Sixteen variants of a nanobody against a bacterial HTH domain

The target is HTH cro/C1-type domain-containing protein, from Bacillota.

Target sequence: MIKKNTDIRKAAKDSGVFLWEIADKLGVSEPTVNRYLRKEMSDNQKAKFFAAIEQVKLEHQAETAND

Starting nanobody, numbered sequentially along the chain: QVQLVETGGGLVQAGGSLRLSCAASGNIFGIVMMGWYRQAPGKQRELVAAIAGGDFIVYADSVQGRFTISRDNAKNAVYLQMNSLTPEDTAVYFCNALARLRSSPSSVGDYWGQGTQVTVSS

Here is the predicted structure of the unmutated complex.
Amino acid sequence: MIKKNTDIRKAAKDSGVFLWEIADKLGVSEPTVNRYLRKEMSDNQKAKFFAAIEQVKLEHQAETAND
Amino acid sequence: QVQLVETGGGLVQAGGSLRLSCAASGNIFGIVMMGWYRQAPGKQRELVAAIAGGDFIVYADSVQGRFTISRDNAKNAVYLQMNSLTPEDTAVYFCNALARLRSSPSSVGDYWGQGTQVTVSS
């Protein structure tokens, strides 16, 4: 099976961000995120995903800094 | 809160270039994403380019290869180099930032500049 949205998937992996965390930031379910990722997303949708990934990454960094 | 100041718009002939600049100021804890949107008369505002942390960049298909977005984290600034301009690029260009404020660092605000006119003549 050929994966779609490899840029989004790589960004999430490299940032240590799980799909359920992206779903939480987008206000949707994780199955909905998986459905979005099965077809190449529009530029607007990708921008929302990259923003969600960055937001989660910043939250992780804040938690680690306080450890 | 957050103020976004756009510069660099203007009138240019087709085939020419412009460089837009936008700086975010205010009580900013951190920038999640910055970008450029544009709106032509009678049309909906559309994404042009956006850049997030980790240097994740998105371009609209219509500008891919002609426009380049970049940022300067020290200045909370974003730049749009626009080359090979055509009359169809004529629009008001808005700077956008998704930012966390120091007063409320657990939430993300969505901020917009007042827009700068770009006019490309044939």

The structures shown here, and every verdict on whether a change helps or hurts binding, come from computation, not from measurement.

1. The first design carries three replacements: V32T in CDR1, and G53D and F56W in CDR2. In the starting nanobody, V32 rests against the target's A51 and E54, G53 just grazes E54, and F56 sits against A11 and F50. Binding to the target is what is examined for this variant, and the predicted result is a loss relative to the best design so far, still the starting one. The model settles on no dependable placement, so the new contacts cannot be read. One possible reason is that D53 puts a negative charge near the target's acidic E54, though the three replacements cannot be separated.

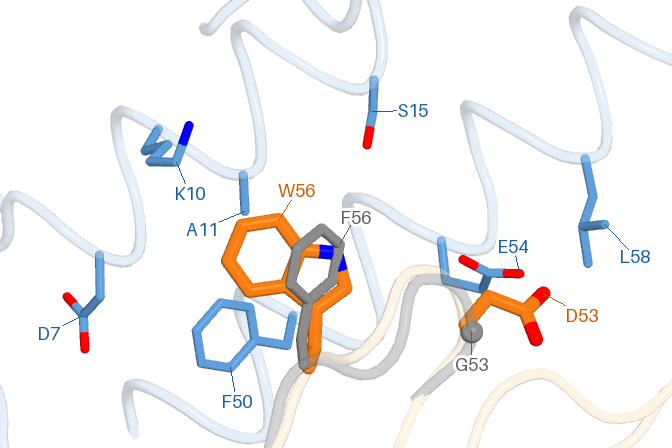
F56W and G53D laid onto the earlier design's pose, with the old side chains gray, the new ones orange and target residues including A11, F50 and E54 in blue. Only one of the repeated predictions is pictured each time, with dashes for its possible hydrogen bonds; the text follows the consensus of the predictions, so the two can differ.

2. The next design returns to the starting nanobody and makes two replacements, V32F and F56L. V32 again begins against the target's A51 and E54, and F56 against A11 and F50. Shown here is a binder that is predicted to underperform the best design so far. Its position on the target is not modelled reliably, so no contacts can be assigned to F32 or L56. Both new side chains are hydrophobic, so greasiness alone does not seem to be enough; size may matter too.

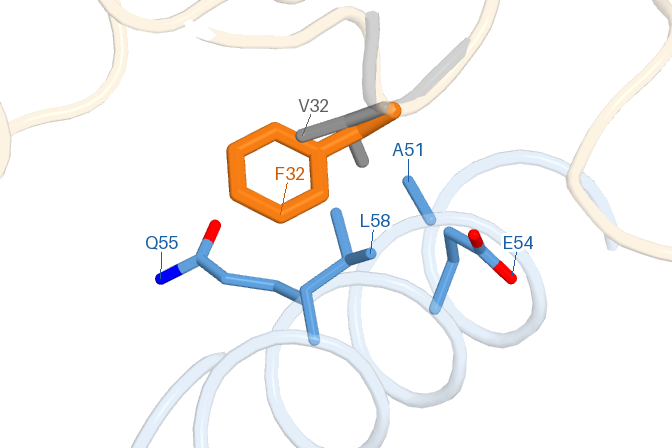
V32F laid onto the earlier design's pose, near the target's A51, E54, Q55 and L58.

3. Three replacements in and beside one CDR2 strand come together here: F56N, V58A and Y59K. In the starting nanobody, F56 touches the target's A11 and F50, V58 lies against D43, K46 and F50, and Y59 only brushes D43. Judged against the starting design, this variant's predicted hold on the target is much firmer, and it becomes the best design so far. N56 keeps F50 but gives up A11, A58 now meets K46, A47 and F50, and K59 still only brushes D43. A hydrogen bond from the backbone of the binder's D61 to D43 disappears. A positive lysine near the acidic D43 may help, but the gain belongs to the three replacements jointly.

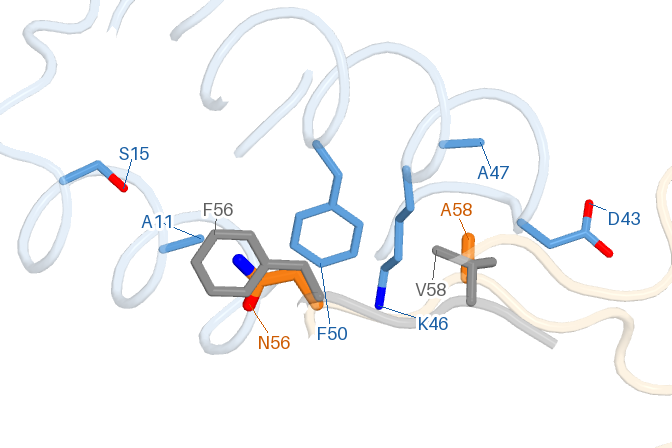
V58A and F56N beside the target's A11, D43, K46, A47 and F50.

4. A single replacement, N56W, now tests position 56 alone. N56 sits against the target's F50. Binding is examined for the N56W variant, and the predicted result is a large loss relative to the best design so far. No trustworthy pose emerges, so W56 has no contacts to report. The likely reason is size: tryptophan is far bulkier than asparagine, and this spot may not have room for it.

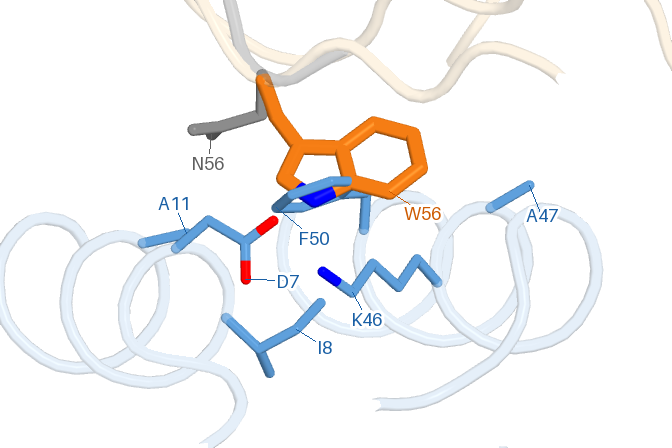
N56W laid onto the earlier design's pose, near the target's A11, K46, A47 and F50.

5. This design pairs V32I with N56Y, both made on the design from paragraph 3. V32 touches the target's A51 and E54, and N56 touches F50. Carrying both replacements, the binder is predicted to underperform the best design so far by a wide margin. The modelled placement is too uncertain to give contacts for I32 or Y56. Y56 is another large aromatic where asparagine served well, which may be part of the trouble, but I32 changes at the same time.

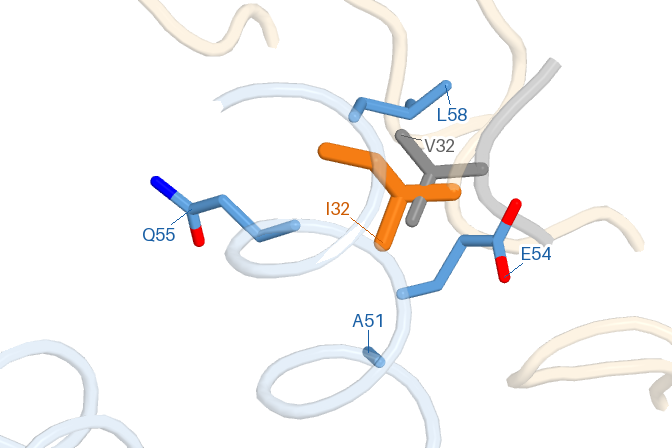
V32I near the target's A51, E54, Q55 and L58.

6. Three replacements follow: G53S in CDR2, and L98V and R100G in CDR3. G53 only grazes the target's E54, L98 only grazes A51, and R100 lies along L58. Judged against the best design so far, this variant's predicted hold is much looser. Yet S53 gains a hydrogen bond and closer contact with E54, the backbone of the binder's G54 also bonds to E54, and Y37 bonds to N44. On the other side, G100 merely skims Q55, and V108 loses its contact with Q55. The contacts do not clearly explain so large a drop; extra hydrogen bonds evidently do not guarantee a better prediction.

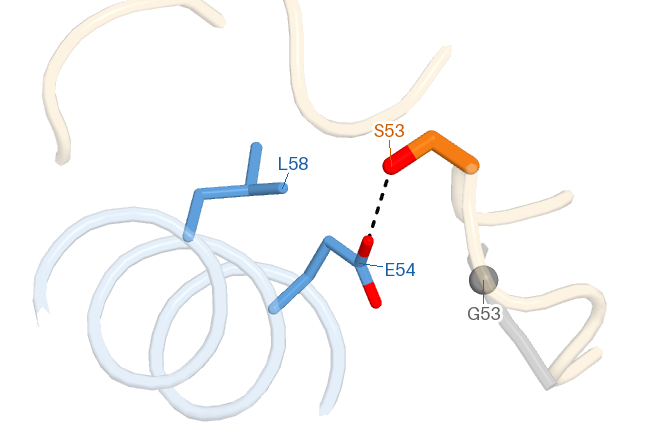
G53S near the target's E54 and L58.

7. Two replacements are made here, F29R in CDR1 and R100I in CDR3. F29 has no lasting contact with the target, while R100 lies along the target's L58. For this variant, the predicted result is a gain over the best design so far, and both replacements are carried forward. R29 reaches A62 lightly, and I100 keeps only a light touch on L58. The new contacts are slight, so they account for little of the improvement, and the two replacements are not tested apart.

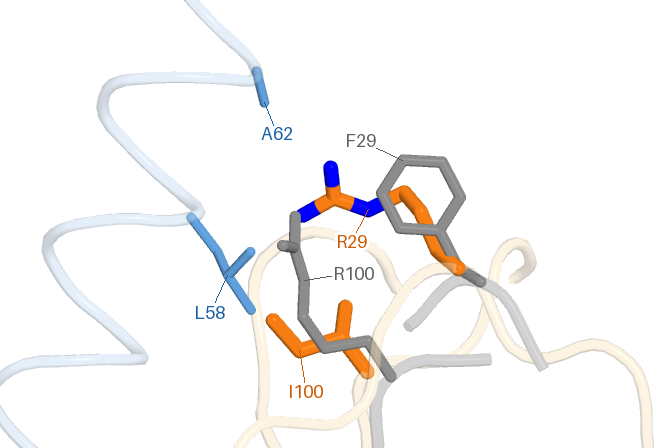
F29R and R100I near the target's L58 and A62.

8. M33A in CDR1 is joined by I57L in CDR2. M33 fills space against the target's A47 and A51, and I57 slightly touches F50. The binder carrying this pair is predicted to fall far short of the best design so far. Its pose is not reliable, so the fate of these contacts is unknown. Cutting methionine down to alanine removes much of a hydrophobic side chain that faced two alanines, which may well be costly, although I57L could contribute.

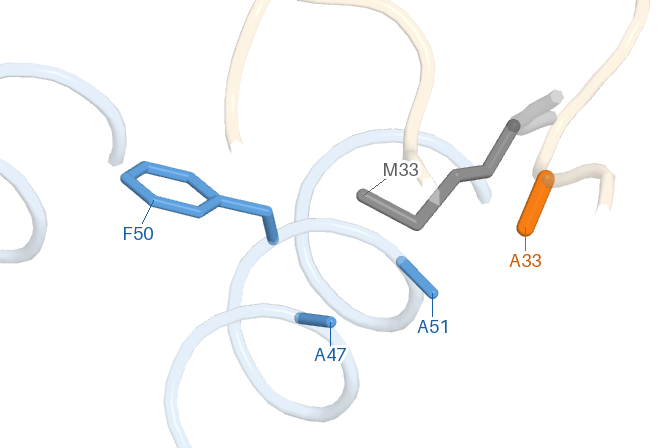
M33A near the target's A47, F50 and A51.

9. R29P, V32I and N56G are combined next. R29 lightly touches the target's A62, V32 sits against A51, E54 and Q55, and N56 against F50. Judged against the best design so far, the predicted hold is much looser. This time the pose is clear. I32 keeps all three of valine's neighbors, but P29 has no lasting contact, G56 barely meets F50, and the framework residue L47 loses N44. Glycine has no side chain to offer F50, a plausible part of the loss, though not one isolated here.

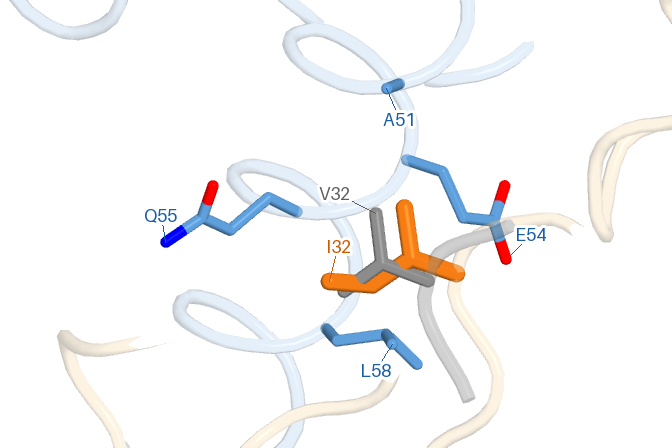
V32I near the target's A51, E54, Q55 and L58.

10. V32D and N56H are tried together. V32 begins against the target's A51, E54 and Q55, and N56 against F50. The predicted result for binding is a large loss relative to the best design so far. The model finds no position it can support, so neither D32 nor H56 has readable contacts. An aspartate placed where valine met E54 would set two negative charges close together, a likely penalty, but H56 may share the blame.

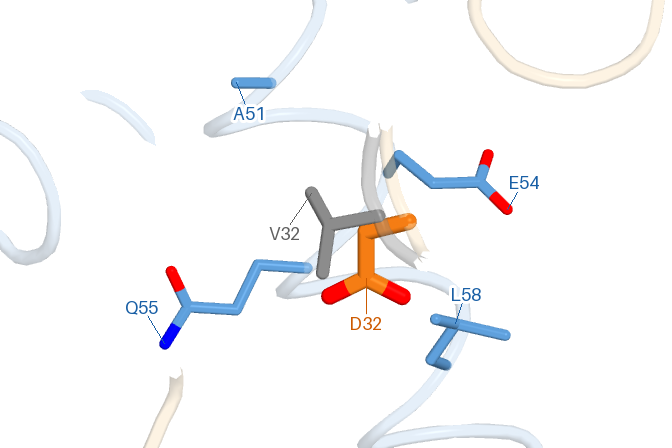
V32D laid onto the earlier design's pose, near the target's A51, E54, Q55 and L58.

11. Here V32T is paired with V108P in CDR3. V32 touches the target's A51, E54 and Q55, and V108 also touches Q55. The binder with both replacements is predicted to underperform the best design so far by a large margin. Its placement is unresolved, and the new contacts with it. Threonine is close to valine in size but more polar, which may suit this partly hydrophobic spot less well; V108P clouds the comparison.

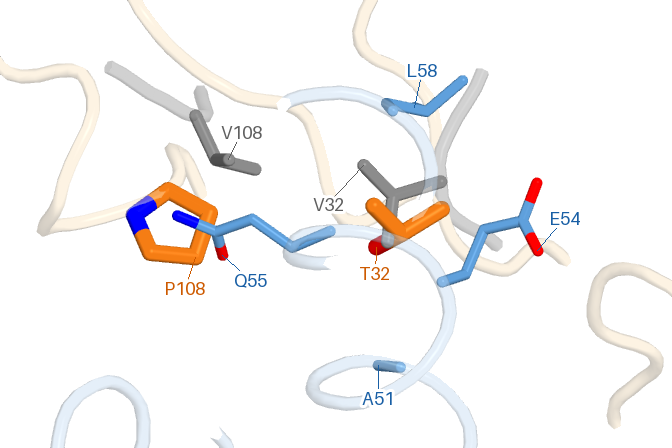
V32T and V108P near the target's A51, E54, Q55 and L58.

12. I31T, G53R and I100V are made at once. I31 slightly touches the target's E54 and L58, G53 slightly touches E54, and I100 slightly touches L58. Judged against the best design so far, this variant's predicted hold is much looser. T31 loses lasting contact, R53 grazes E54 and L58, and V100 still grazes L58. V32 gains L58, but A52 trades F50 for E54 and A58 loses K46. The CDR2 contacts have rearranged, and which replacement is responsible cannot be told.

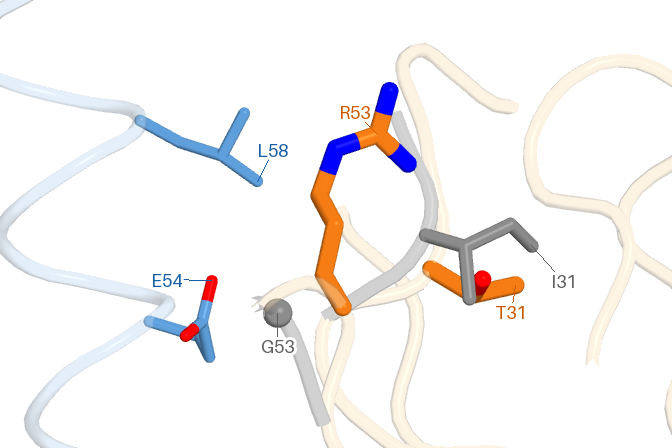
G53R and I31T near the target's E54 and L58.

13. G53A and A58E both fall in CDR2. G53 grazes the target's E54, and A58 sits against K46 and A47. For this pair, the predicted result is a large loss relative to the best design so far. No firm pose is available to show what A53 and E58 touch. Glutamate brings a negative charge into a neighborhood that includes the target's D43, which may be unfavorable despite K46 nearby.

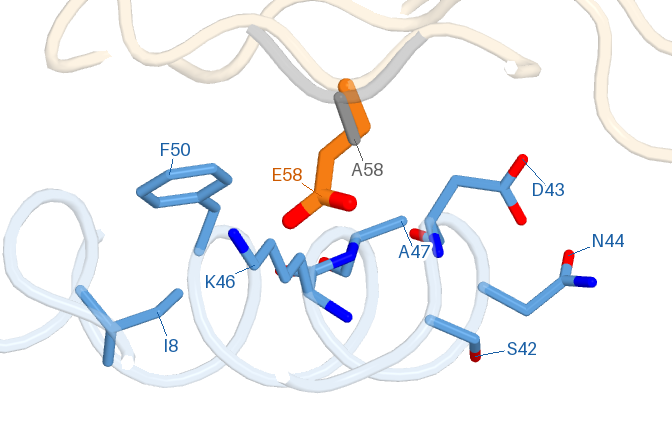
A58E laid onto the earlier design's pose, near the target's D43, K46, A47 and F50.

14. G30S in CDR1 stands alone. G30 has no lasting contact with the target. The binder carrying G30S is predicted to outperform the best design so far, and it takes that place. S30 now rests against the target's L58. The small side chain probably adds a little contact where glycine had none to give, and with no other replacement present, the predicted gain belongs to G30S.

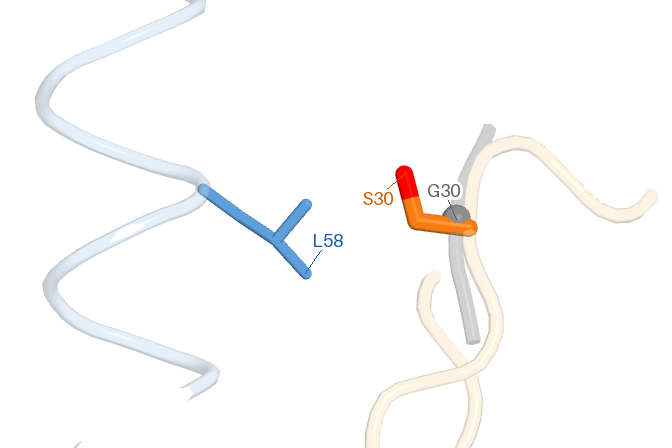
G30S near the target's L58.

15. A58K revisits position 58 alone. A58 sits against the target's K46, A47 and F50. Judged against the best design so far, the predicted hold is much looser. K58 does form a salt bridge with D43, and S30 and R29 pick up contacts with E54 and L58 respectively. But the whole pose shifts: L47 leaves D43 and N44, and N56 leaves F50. The new charge pairing probably does not repay those lost contacts.

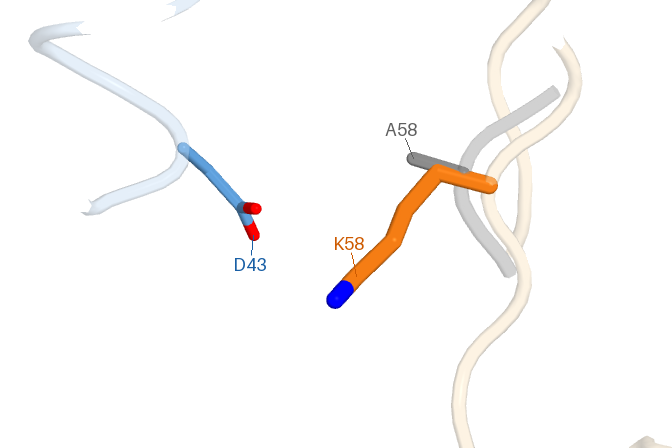
A58K near the target's D43, with the old binder laid onto the new pose.

16. V32H changes position 32 by itself. V32 sits against the target's A51, E54 and Q55. The predicted result is a large loss relative to the best design so far, which stays as it was. H32 has no dependable modelled contacts. Histidine is larger and more polar than valine, and either property could make it a poor fit here.

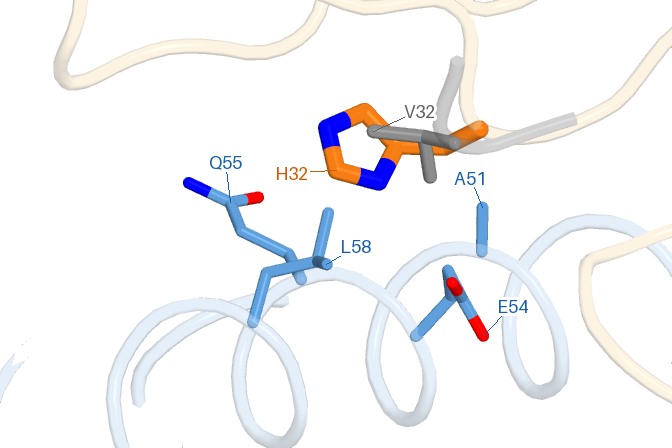
V32H near the target's A51, E54, Q55 and L58.

The best design overall is the one from paragraph 14. It carries F29R, G30S, F56N, V58A, Y59K and R100I, and is predicted to bind far better than the starting nanobody.

Final nanobody: QVQLVETGGGLVQAGGSLRLSCAASGNIRSIVMMGWYRQAPGKQRELVAAIAGGDNIAKADSVQGRFTISRDNAKNAVYLQMNSLTPEDTAVYFCNALAILRSSPSSVGDYWGQGTQVTVSS

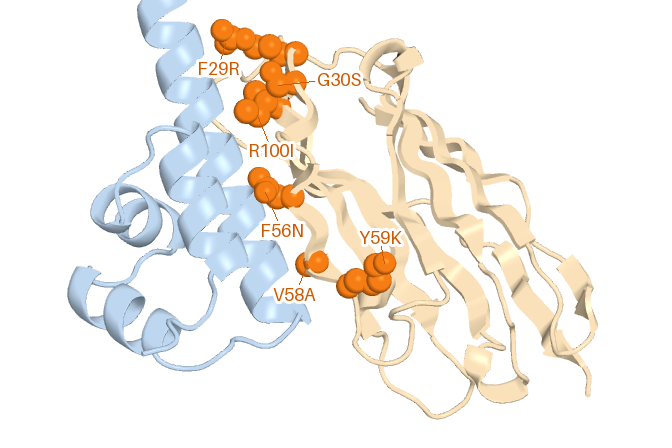
The whole final complex, with the target pale blue, the binder pale orange and the side chains that differ from the start shown as orange spheres.

What this target wants from a binder, as far as these predictions go, is a close fit along its helices. At position 32, they favor valine against A51, E54 and Q55. Histidine fails there on its own, while threonine, phenylalanine, isoleucine and aspartate fail only in company, so their verdicts are less certain. At 56, asparagine against F50 is favored and tryptophan is best avoided; tyrosine, histidine and glycine also look poor, but were never tested alone. At 58, small alanine suits K46, A47 and F50. Lysine costs more than its salt bridge returns, and glutamate looks no better. At 30, serine against L58 is a clear predicted improvement over glycine.

Other positions carry contacts but rest on thinner evidence. M33 offers hydrophobic bulk to A47 and A51, L47 meets D43 and N44, A52 meets F50, and V108 meets Q55; keeping them is the cautious choice. R29, K59 and I100 came in with successful combinations, so their separate worth is unknown. The broad lesson is to protect the existing packing first, and to distrust a new hydrogen bond or salt bridge that disturbs it.